Biochemist: The target is an IDEAL domain-containing protein from Bacillales: MYDYVSVYSDQHYSKKIRTEVIEAFFVETLHFERTSRLKFSKMICGELVTAKGISANQNGNYAFDTLDDVKEINLIEIDIPQASTGQMEDEIEEIVYAIAKEFSWIVDLRE

The starting nanobody, numbered sequentially like the target, is: DVQLVESGGGLVQPGGSLRLSCAYSGSTSGIRRVDWYRQAPGKERELVAGIFTDADTGADSTNYADSVKGRFTISRDSAKNTVYLQMNSLKPEDTAVYYCNALSLRRRGGGSYWGQGTQVTVSS

Here is the predicted structure of the unmutated complex.
Amino acid sequence: MYDYVSVYSDQHYSKKIRTEVIEAFFVETLHFERTSRLKFSKMICGELVTAKGISANQNGNYAFDTLDDVKEINLIEIDIPQASTGQMEDEIEEIVYAIAKEFSWIVDLRE
Amino acid sequence: DVQLVESGGGLVQPGGSLRLSCAYSGSTSGIRRVDWYRQAPGKERELVAGIFTDADTGADSTNYADSVKGRFTISRDSAKNTVYLQMNSLKPEDTAVYYCNALSLRRRGGGSYWGQGTQVTVSS
Repeated sequence: MYDYVSVYSDQHYSKKIRTEVIEAFFVETLHFERTSRLKFSKMICGELVTAKGISANQNGNYAFDTLDDVKEINLIEIDIPQASTGQMEDEIEEIVYAIAKEFSWIVDLRE
Repeated sequence: DVQLVESGGGLVQPGGSLRLSCAYSGSTSGIRRVDWYRQAPGKERELVAGIFTDADTGADSTNYADSVKGRFTISRDSAKNTVYLQMNSLKPEDTAVYYCNALSLRRRGGGSYWGQGTQVTVSS
């Protein structure tokens, strides 16, 4: 089981950012590869790190009525490989906090 | 493990200033991000300000809630393992318990760590 990091708009998941903005940021600024709509990957220290953009409800879960055509998101989840090193952890932190700074979002850890 | 201790809270009149400190100790080498949150009576805890230190350059990046931009300044003294929140032009709506939070993504000793909070009261 991988740990993951959540980066989200606010405690109520109330602010959303257009999908196009998020995808451009991941590809152009964070240098991820877009593997499909709102899904991204990047090799970091020999491990594949994956991320996805999500339109969540006020509790951080998917909104039933918005899952089919995600035009805006308020949550990004980044999967952390189990085989982590200090260098990898530094790079993931830089990525996570670049997202948080760009959008004024909150970071949380999940296991 | 990481311990955080907030200090510097108190009673101040509207328009006044306070400086909060968050001293962190323990396994601190992985702590790059420290945030200030606040919680007013009957309200939910909200992010106030955050500071992140770039691993490569050592430069700090900051972010603020809209409600405090221009009035509050977050800063970090890495040599003292302390983050500060300078609060100017205080208003009654700034009354809250202020908490610092540190997040470490390290597999060993990582996690989200909270202080016990310091009370700020802005009242005439």

Structural biologist: All structures and outcomes here are predicted rather than measured.

Biochemist: Is the nanobody mutant Arg32→Lys + Ser104→Tyr an improvement or a regression?

Structural biologist: A predicted regression. In CDR1, Arg32 forms a salt bridge with target Asp90, while CDR3's Ser104 grazes target Glu93 and Leu109. The mutant cannot be placed reliably; lysine's shorter reach or tyrosine's bulk could be responsible.

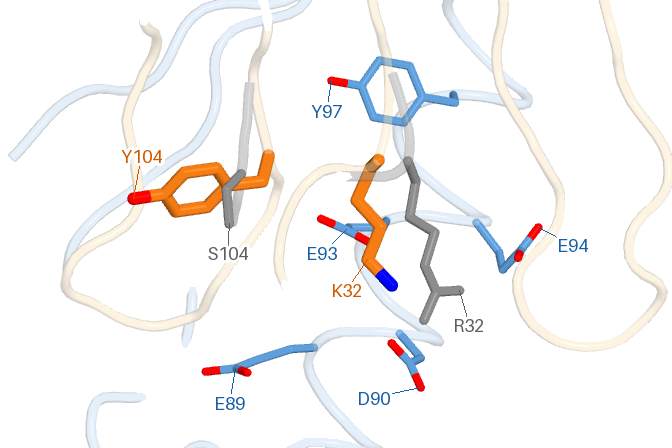
Arg32→Lys + Ser104→Tyr on the earlier pose near Asp90 and Glu93, with old side chains gray, new ones orange and target residues blue. Only one of the repeated predictions is pictured each time, with dashes for its possible hydrogen bonds; some don't hold up in repeat predictions, and the text doesn't count them.

Biochemist: Is Thr53→Gln + Gly111→Lys better, worse or tied?

Structural biologist: Computed to be worse, with no dependable pose. Thr53 in CDR2 has no steady contact, and Gly111 in CDR3 only brushes target Leu109, so contacts don't explain it.

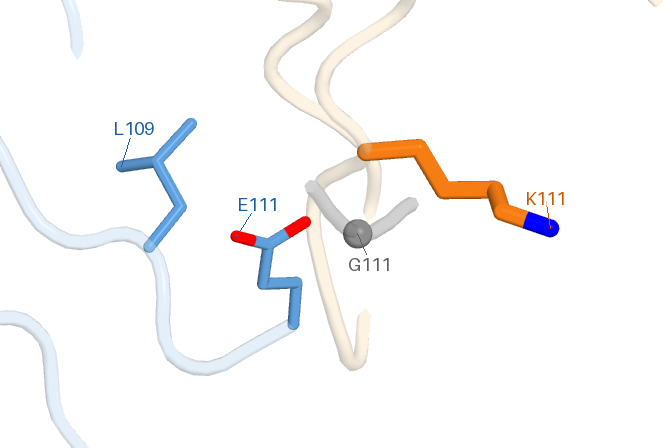
Gly111→Lys near target Leu109 and Glu111.

Biochemist: Would I regret ordering Asp54→Tyr + Arg107→Trp?

Structural biologist: Probably; predicted binding worsens and the placement is uncertain. CDR2 sheds a negative charge near target Glu94, but CDR3 loses an arginine contacting target Gln82 and Glu89, which may outweigh that relief.

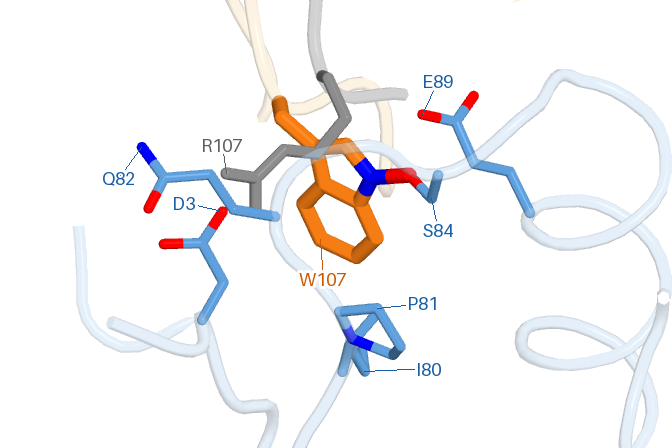
Arg107→Trp near target Asp3, Gln82 and Glu89.

Biochemist: Which way does binding move with Gly30→Pro + Asp54→Glu?

Structural biologist: Upward in the model, so both carry forward. Pro30 has no steady contact but may stiffen CDR1. Glu54 only skims target Glu94, perhaps easing repulsion. Target Glu89 also trades its salt bridge with binder Arg106 for one with Arg107. Neither mutation can be credited alone.

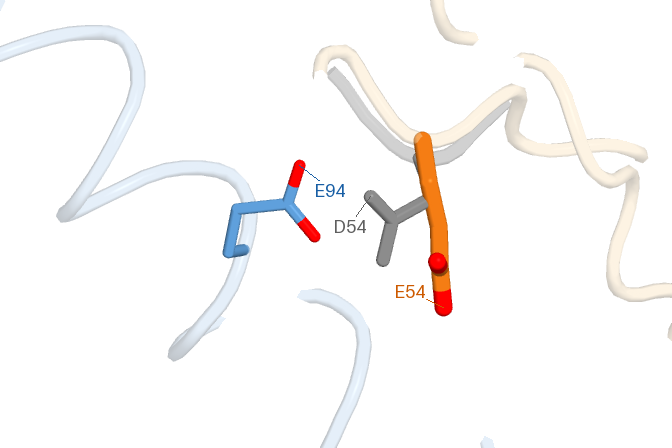
Asp54→Glu beside target Glu94.

Biochemist: Does Arg33→Leu + Arg107→Ser improve on the best design so far?

Structural biologist: No, predicted binding regresses. Leu33 keeps arginine's packing against target Tyr97, but Ser107 gives up a salt bridge to target Glu89 and hydrogen bonds to Tyr2, Pro81 and Ser84. New framework contacts apparently cannot compensate.

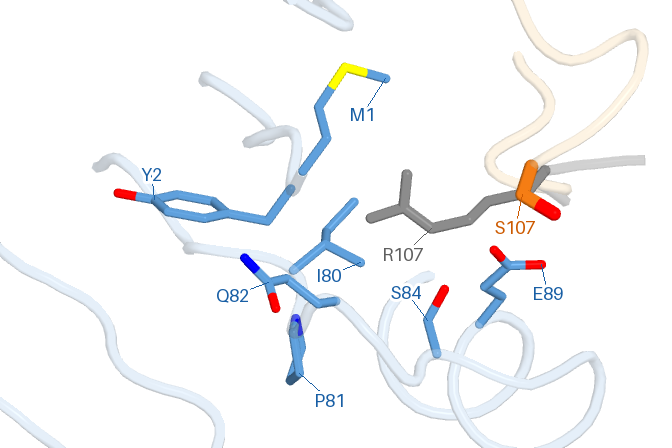
Arg107→Ser among target Tyr2, Pro81, Ser84 and Glu89.

Biochemist: How would you rate Arg33→Gln + Ser104→Leu?

Structural biologist: Better, by prediction, and both are kept. Gln33 still rests against target Tyr97, and Leu104 remains peripheral. The benefit may be indirect: binder Arg106 gains salt bridges to target Glu89 and Glu93, and Arg107 pairs its backbone with that of target Tyr2.

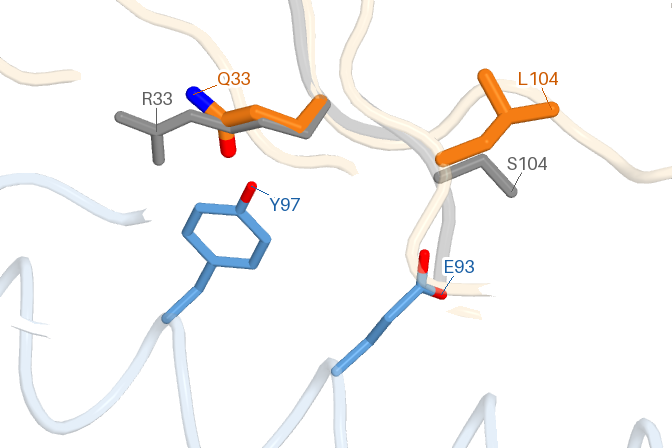
Arg33→Gln + Ser104→Leu with target Glu93 and Tyr97.

Biochemist: Would I be sorry to order Phe52→Trp + Arg106→Pro?

Structural biologist: Probably; modelled binding is far worse, with no reliable pose. Proline cannot replace Arg106's salt bridges to target Glu89, Asp90 and Glu93, and it constrains the backbone. Tryptophan might also crowd the target helix where CDR2's Phe52 sits.

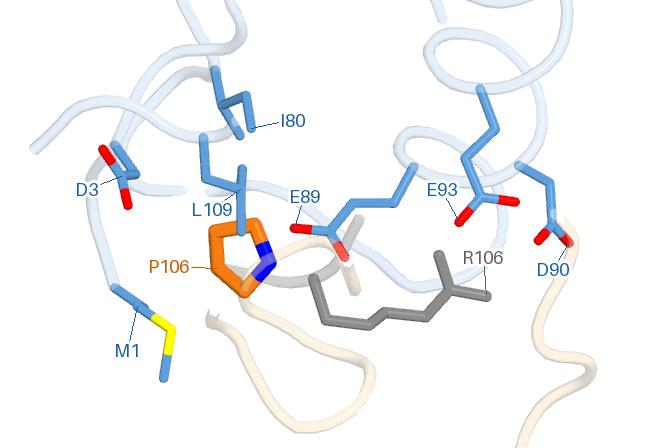
Arg106→Pro near target Glu89, Asp90 and Glu93.

Biochemist: In which direction does Pro30→Ser + Asp56→Ser take binding?

Structural biologist: Upward, as computed, making this the best design so far. Neither position touches the target steadily, before or after, so direct contacts don't explain it. Removing a negative charge from CDR2 may suit this acidic surface.

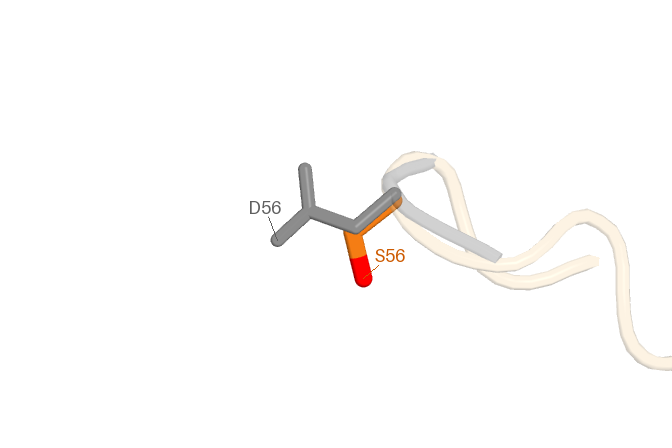
Asp56→Ser, with no target residue close enough to draw.

Biochemist: Is Phe52→Val + Gly110→Ile a step forward or back?

Structural biologist: A large predicted step back, leaving the pose unresolved. Phe52 lies against target Glu93, Glu94 and Tyr97, which valine may be too short to cover. Gly110 grazes target Tyr2 and Leu109, and isoleucine there could restrict how CDR3 bends.

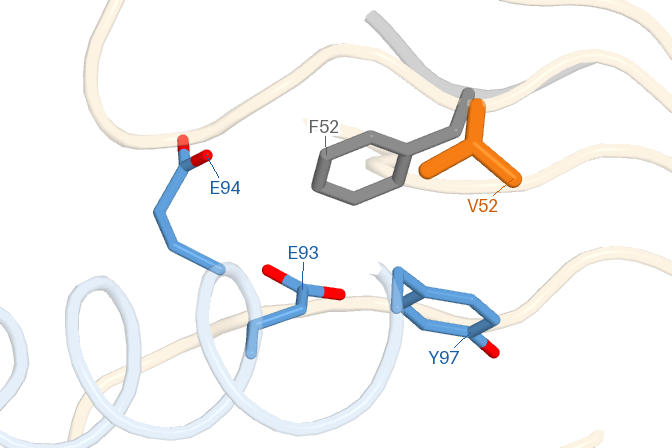
Phe52→Val on the earlier pose, with target Glu93, Glu94 and Tyr97.

Biochemist: Better, worse or a tie for Arg32→Met + Gly110→Ile?

Structural biologist: Far worse in the prediction, with no convincing placement. Neutral methionine cannot reproduce Arg32's salt bridges, now to target Glu93 and Glu94, though Ile110 may share the blame.

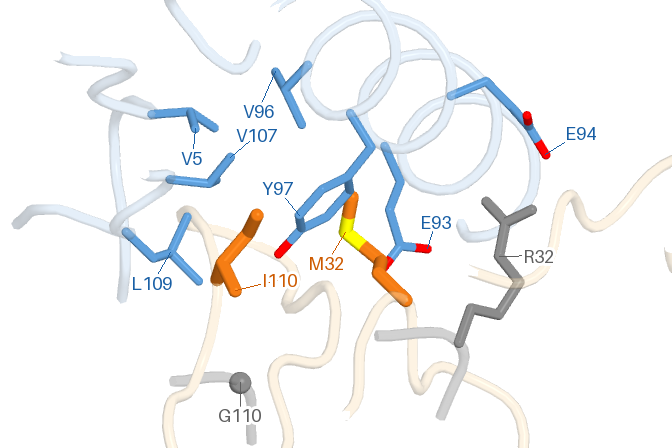
Arg32→Met + Gly110→Ile on the earlier pose, with target Glu93, Glu94 and Leu109.

Biochemist: Is Ala55→Tyr + Leu105→Arg an order I'd regret?

Structural biologist: Probably; expected binding falls sharply and no clear pose emerges. CDR3's Leu105 nestles against target Val5, Ile92 and Leu109, a hydrophobic patch likely to resist a buried charge. Tyrosine could also disturb Ala55's backbone hydrogen bond to target Glu94.

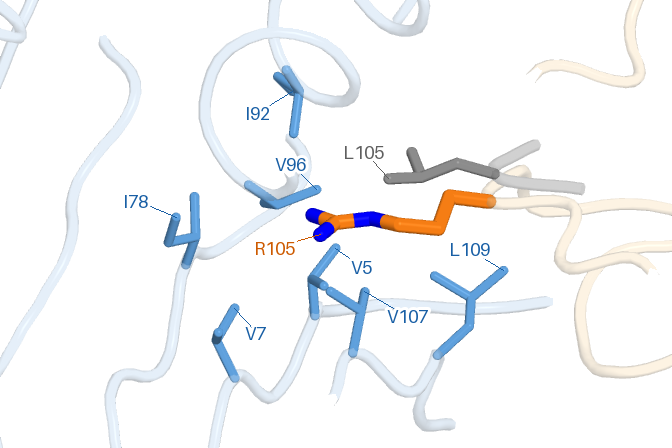
Leu105→Arg on the earlier pose, among target Val5, Ile92 and Leu109.

Biochemist: Where does binding go with Phe52→His + Leu104→Val?

Structural biologist: Up, the model says, and both carry forward. His52 retains ring packing against target Tyr97 and adds a hydrogen bond to Glu93, so a polar ring may suit this spot. Val104, like leucine, only brushes target Leu109. Binder Ser56 also gains hydrogen bonds to target Glu94. The two mutations' effects aren't separable.

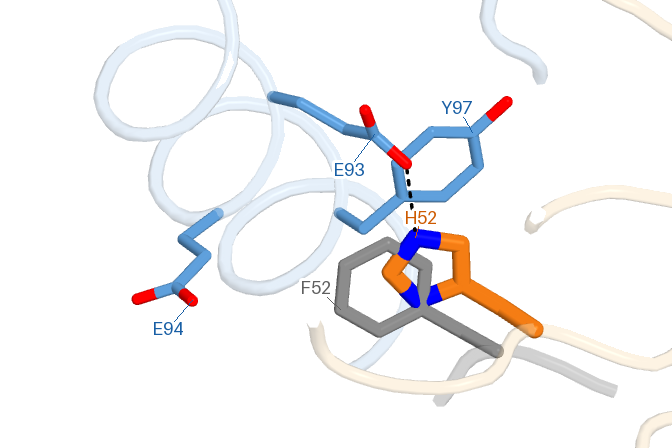
Phe52→His beside target Glu93, Glu94 and Tyr97.

Biochemist: Is Arg106→Asn + Arg107→Gln an improvement or a regression?

Structural biologist: A large computed regression, without a trustworthy pose. Arg106 forms salt bridges with target Glu89 and Asp90; Arg107 forms one with target Asp3 and hydrogen-bonds to the Tyr2 and Ile80 backbones. Shorter, neutral amides probably cannot sustain that network.

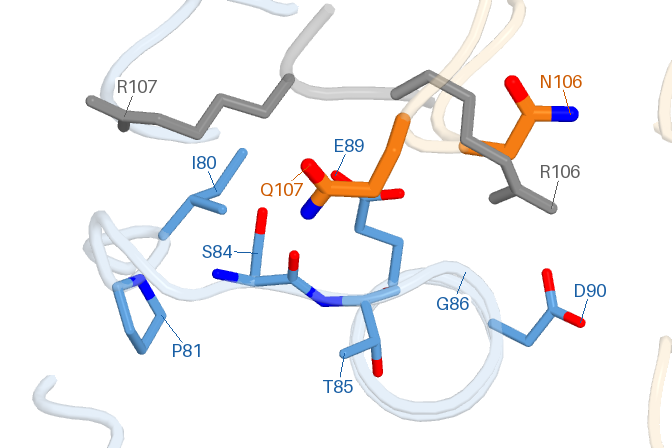
Arg106→Asn + Arg107→Gln on the earlier pose, near target Ile80, Glu89 and Asp90.

Biochemist: What is the verdict on His52→Val + Gly110→Ile?

Structural biologist: Far worse as modelled, and the placement is uncertain. Valine has neither histidine's ring for target Tyr97 nor its hydrogen-bonding group for Glu93. Again, Ile110's contribution isn't isolated.

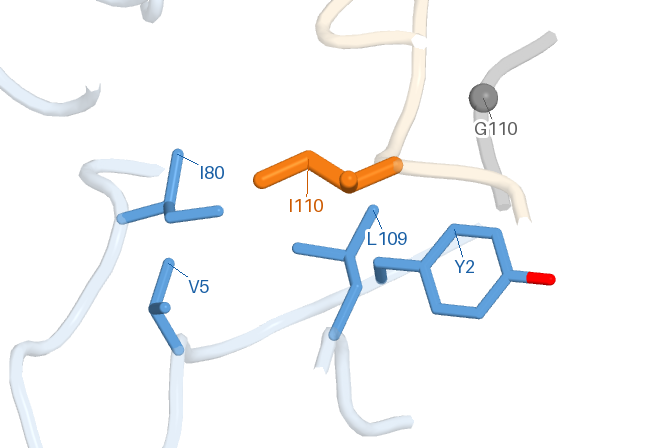
Gly110→Ile on the earlier pose, near target Tyr2, Val5 and Leu109.

Biochemist: Would I regret choosing Arg32→Met + His52→Val?

Structural biologist: Probably; predicted binding is far weaker, with no settled pose, even with Gly110 intact. Both original side chains make polar contacts with target Glu93, so losing them plausibly loosens the hold on that helix.

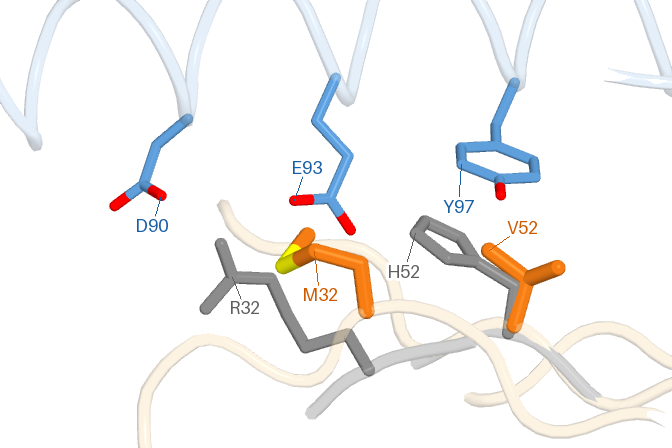
Arg32→Met + His52→Val on the earlier pose, with target Asp90, Glu93 and Tyr97.

Biochemist: Which way does Arg32→Met + Gly110→Ile go, now with His52 and Val104 present?

Structural biologist: Steeply downward in the prediction, and the nanobody sits differently. Met32 touches target Glu93 but lacks the salt bridges to it and Asp90. Ile110 only skims target Val5 and Leu109, apparently offering little in return.

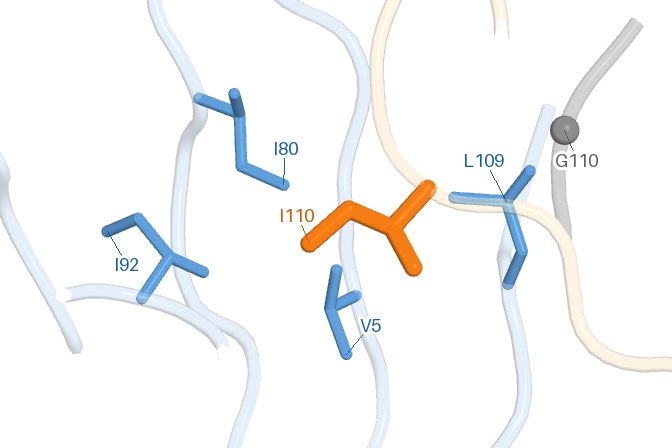
Gly110→Ile near target Val5 and Leu109, with the old binder laid onto the new pose.

Biochemist: Is His52→Val + Val104→Ser a gain or a loss?

Structural biologist: A large predicted loss, with no dependable pose. Val104 hardly meets the target, and earlier designs accommodate serine there, so losing histidine's contacts with target Glu93 and Tyr97 is the likelier cause.

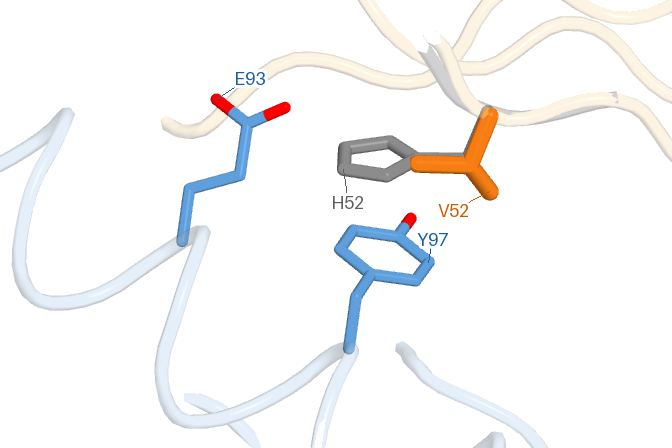
His52→Val on the earlier pose, beside target Glu93 and Tyr97.

Biochemist: Is Arg32→Ala + Arg108→Lys better, worse or level?

Structural biologist: Computed to be far worse, and it cannot be placed reliably. Alanine cannot bridge to target Asp90 and Glu93. That probably matters more than changing Arg108, which lies against target Met1, since lysine preserves its charge.

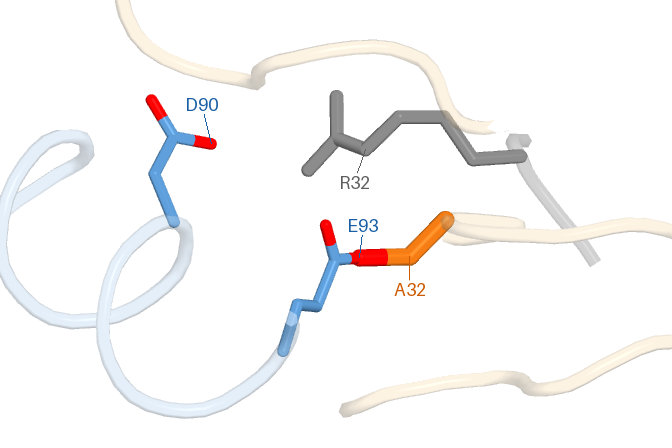
Arg32→Ala near target Asp90 and Glu93.

Biochemist: Which design is best overall?

Structural biologist: The one carrying Gly30→Ser + Arg33→Gln + Phe52→His + Asp54→Glu + Asp56→Ser + Ser104→Val. Its interface is confidently modelled, and it is predicted to bind far better than the start: DVQLVESGGGLVQPGGSLRLSCAYSGSTSSIRQVDWYRQAPGKERELVAGIHTEASTGADSTNYADSVKGRFTISRDSAKNTVYLQMNSLKPEDTAVYYCNALVLRRRGGGSYWGQGTQVTVSS

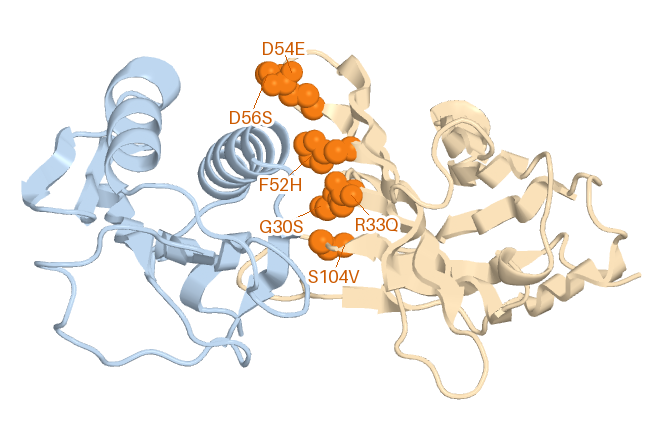
The final complex, target pale blue and binder pale orange, with side chains that differ from the start as orange spheres.

Biochemist: What does this target want from a binder?

Structural biologist: The predictions favor arginines at binder positions 32, 106 and 107, facing target Asp3 and the acidic helix bearing Glu89, Asp90 and Glu93. Hydrophobic Leu103 and Leu105 cover the target's strand residues Val5, Val107 and Leu109. A compact polar ring at 52 joins Gln33 against target Tyr97, while Ser56 hydrogen-bonds to target Glu94 and framework Glu44 to target Gln11 and His12.

They disfavor replacing those arginines, putting charge at 105, valine at 52, or isoleucine in place of Gly110. Because the mutations come in pairs, each single-position preference remains an inference.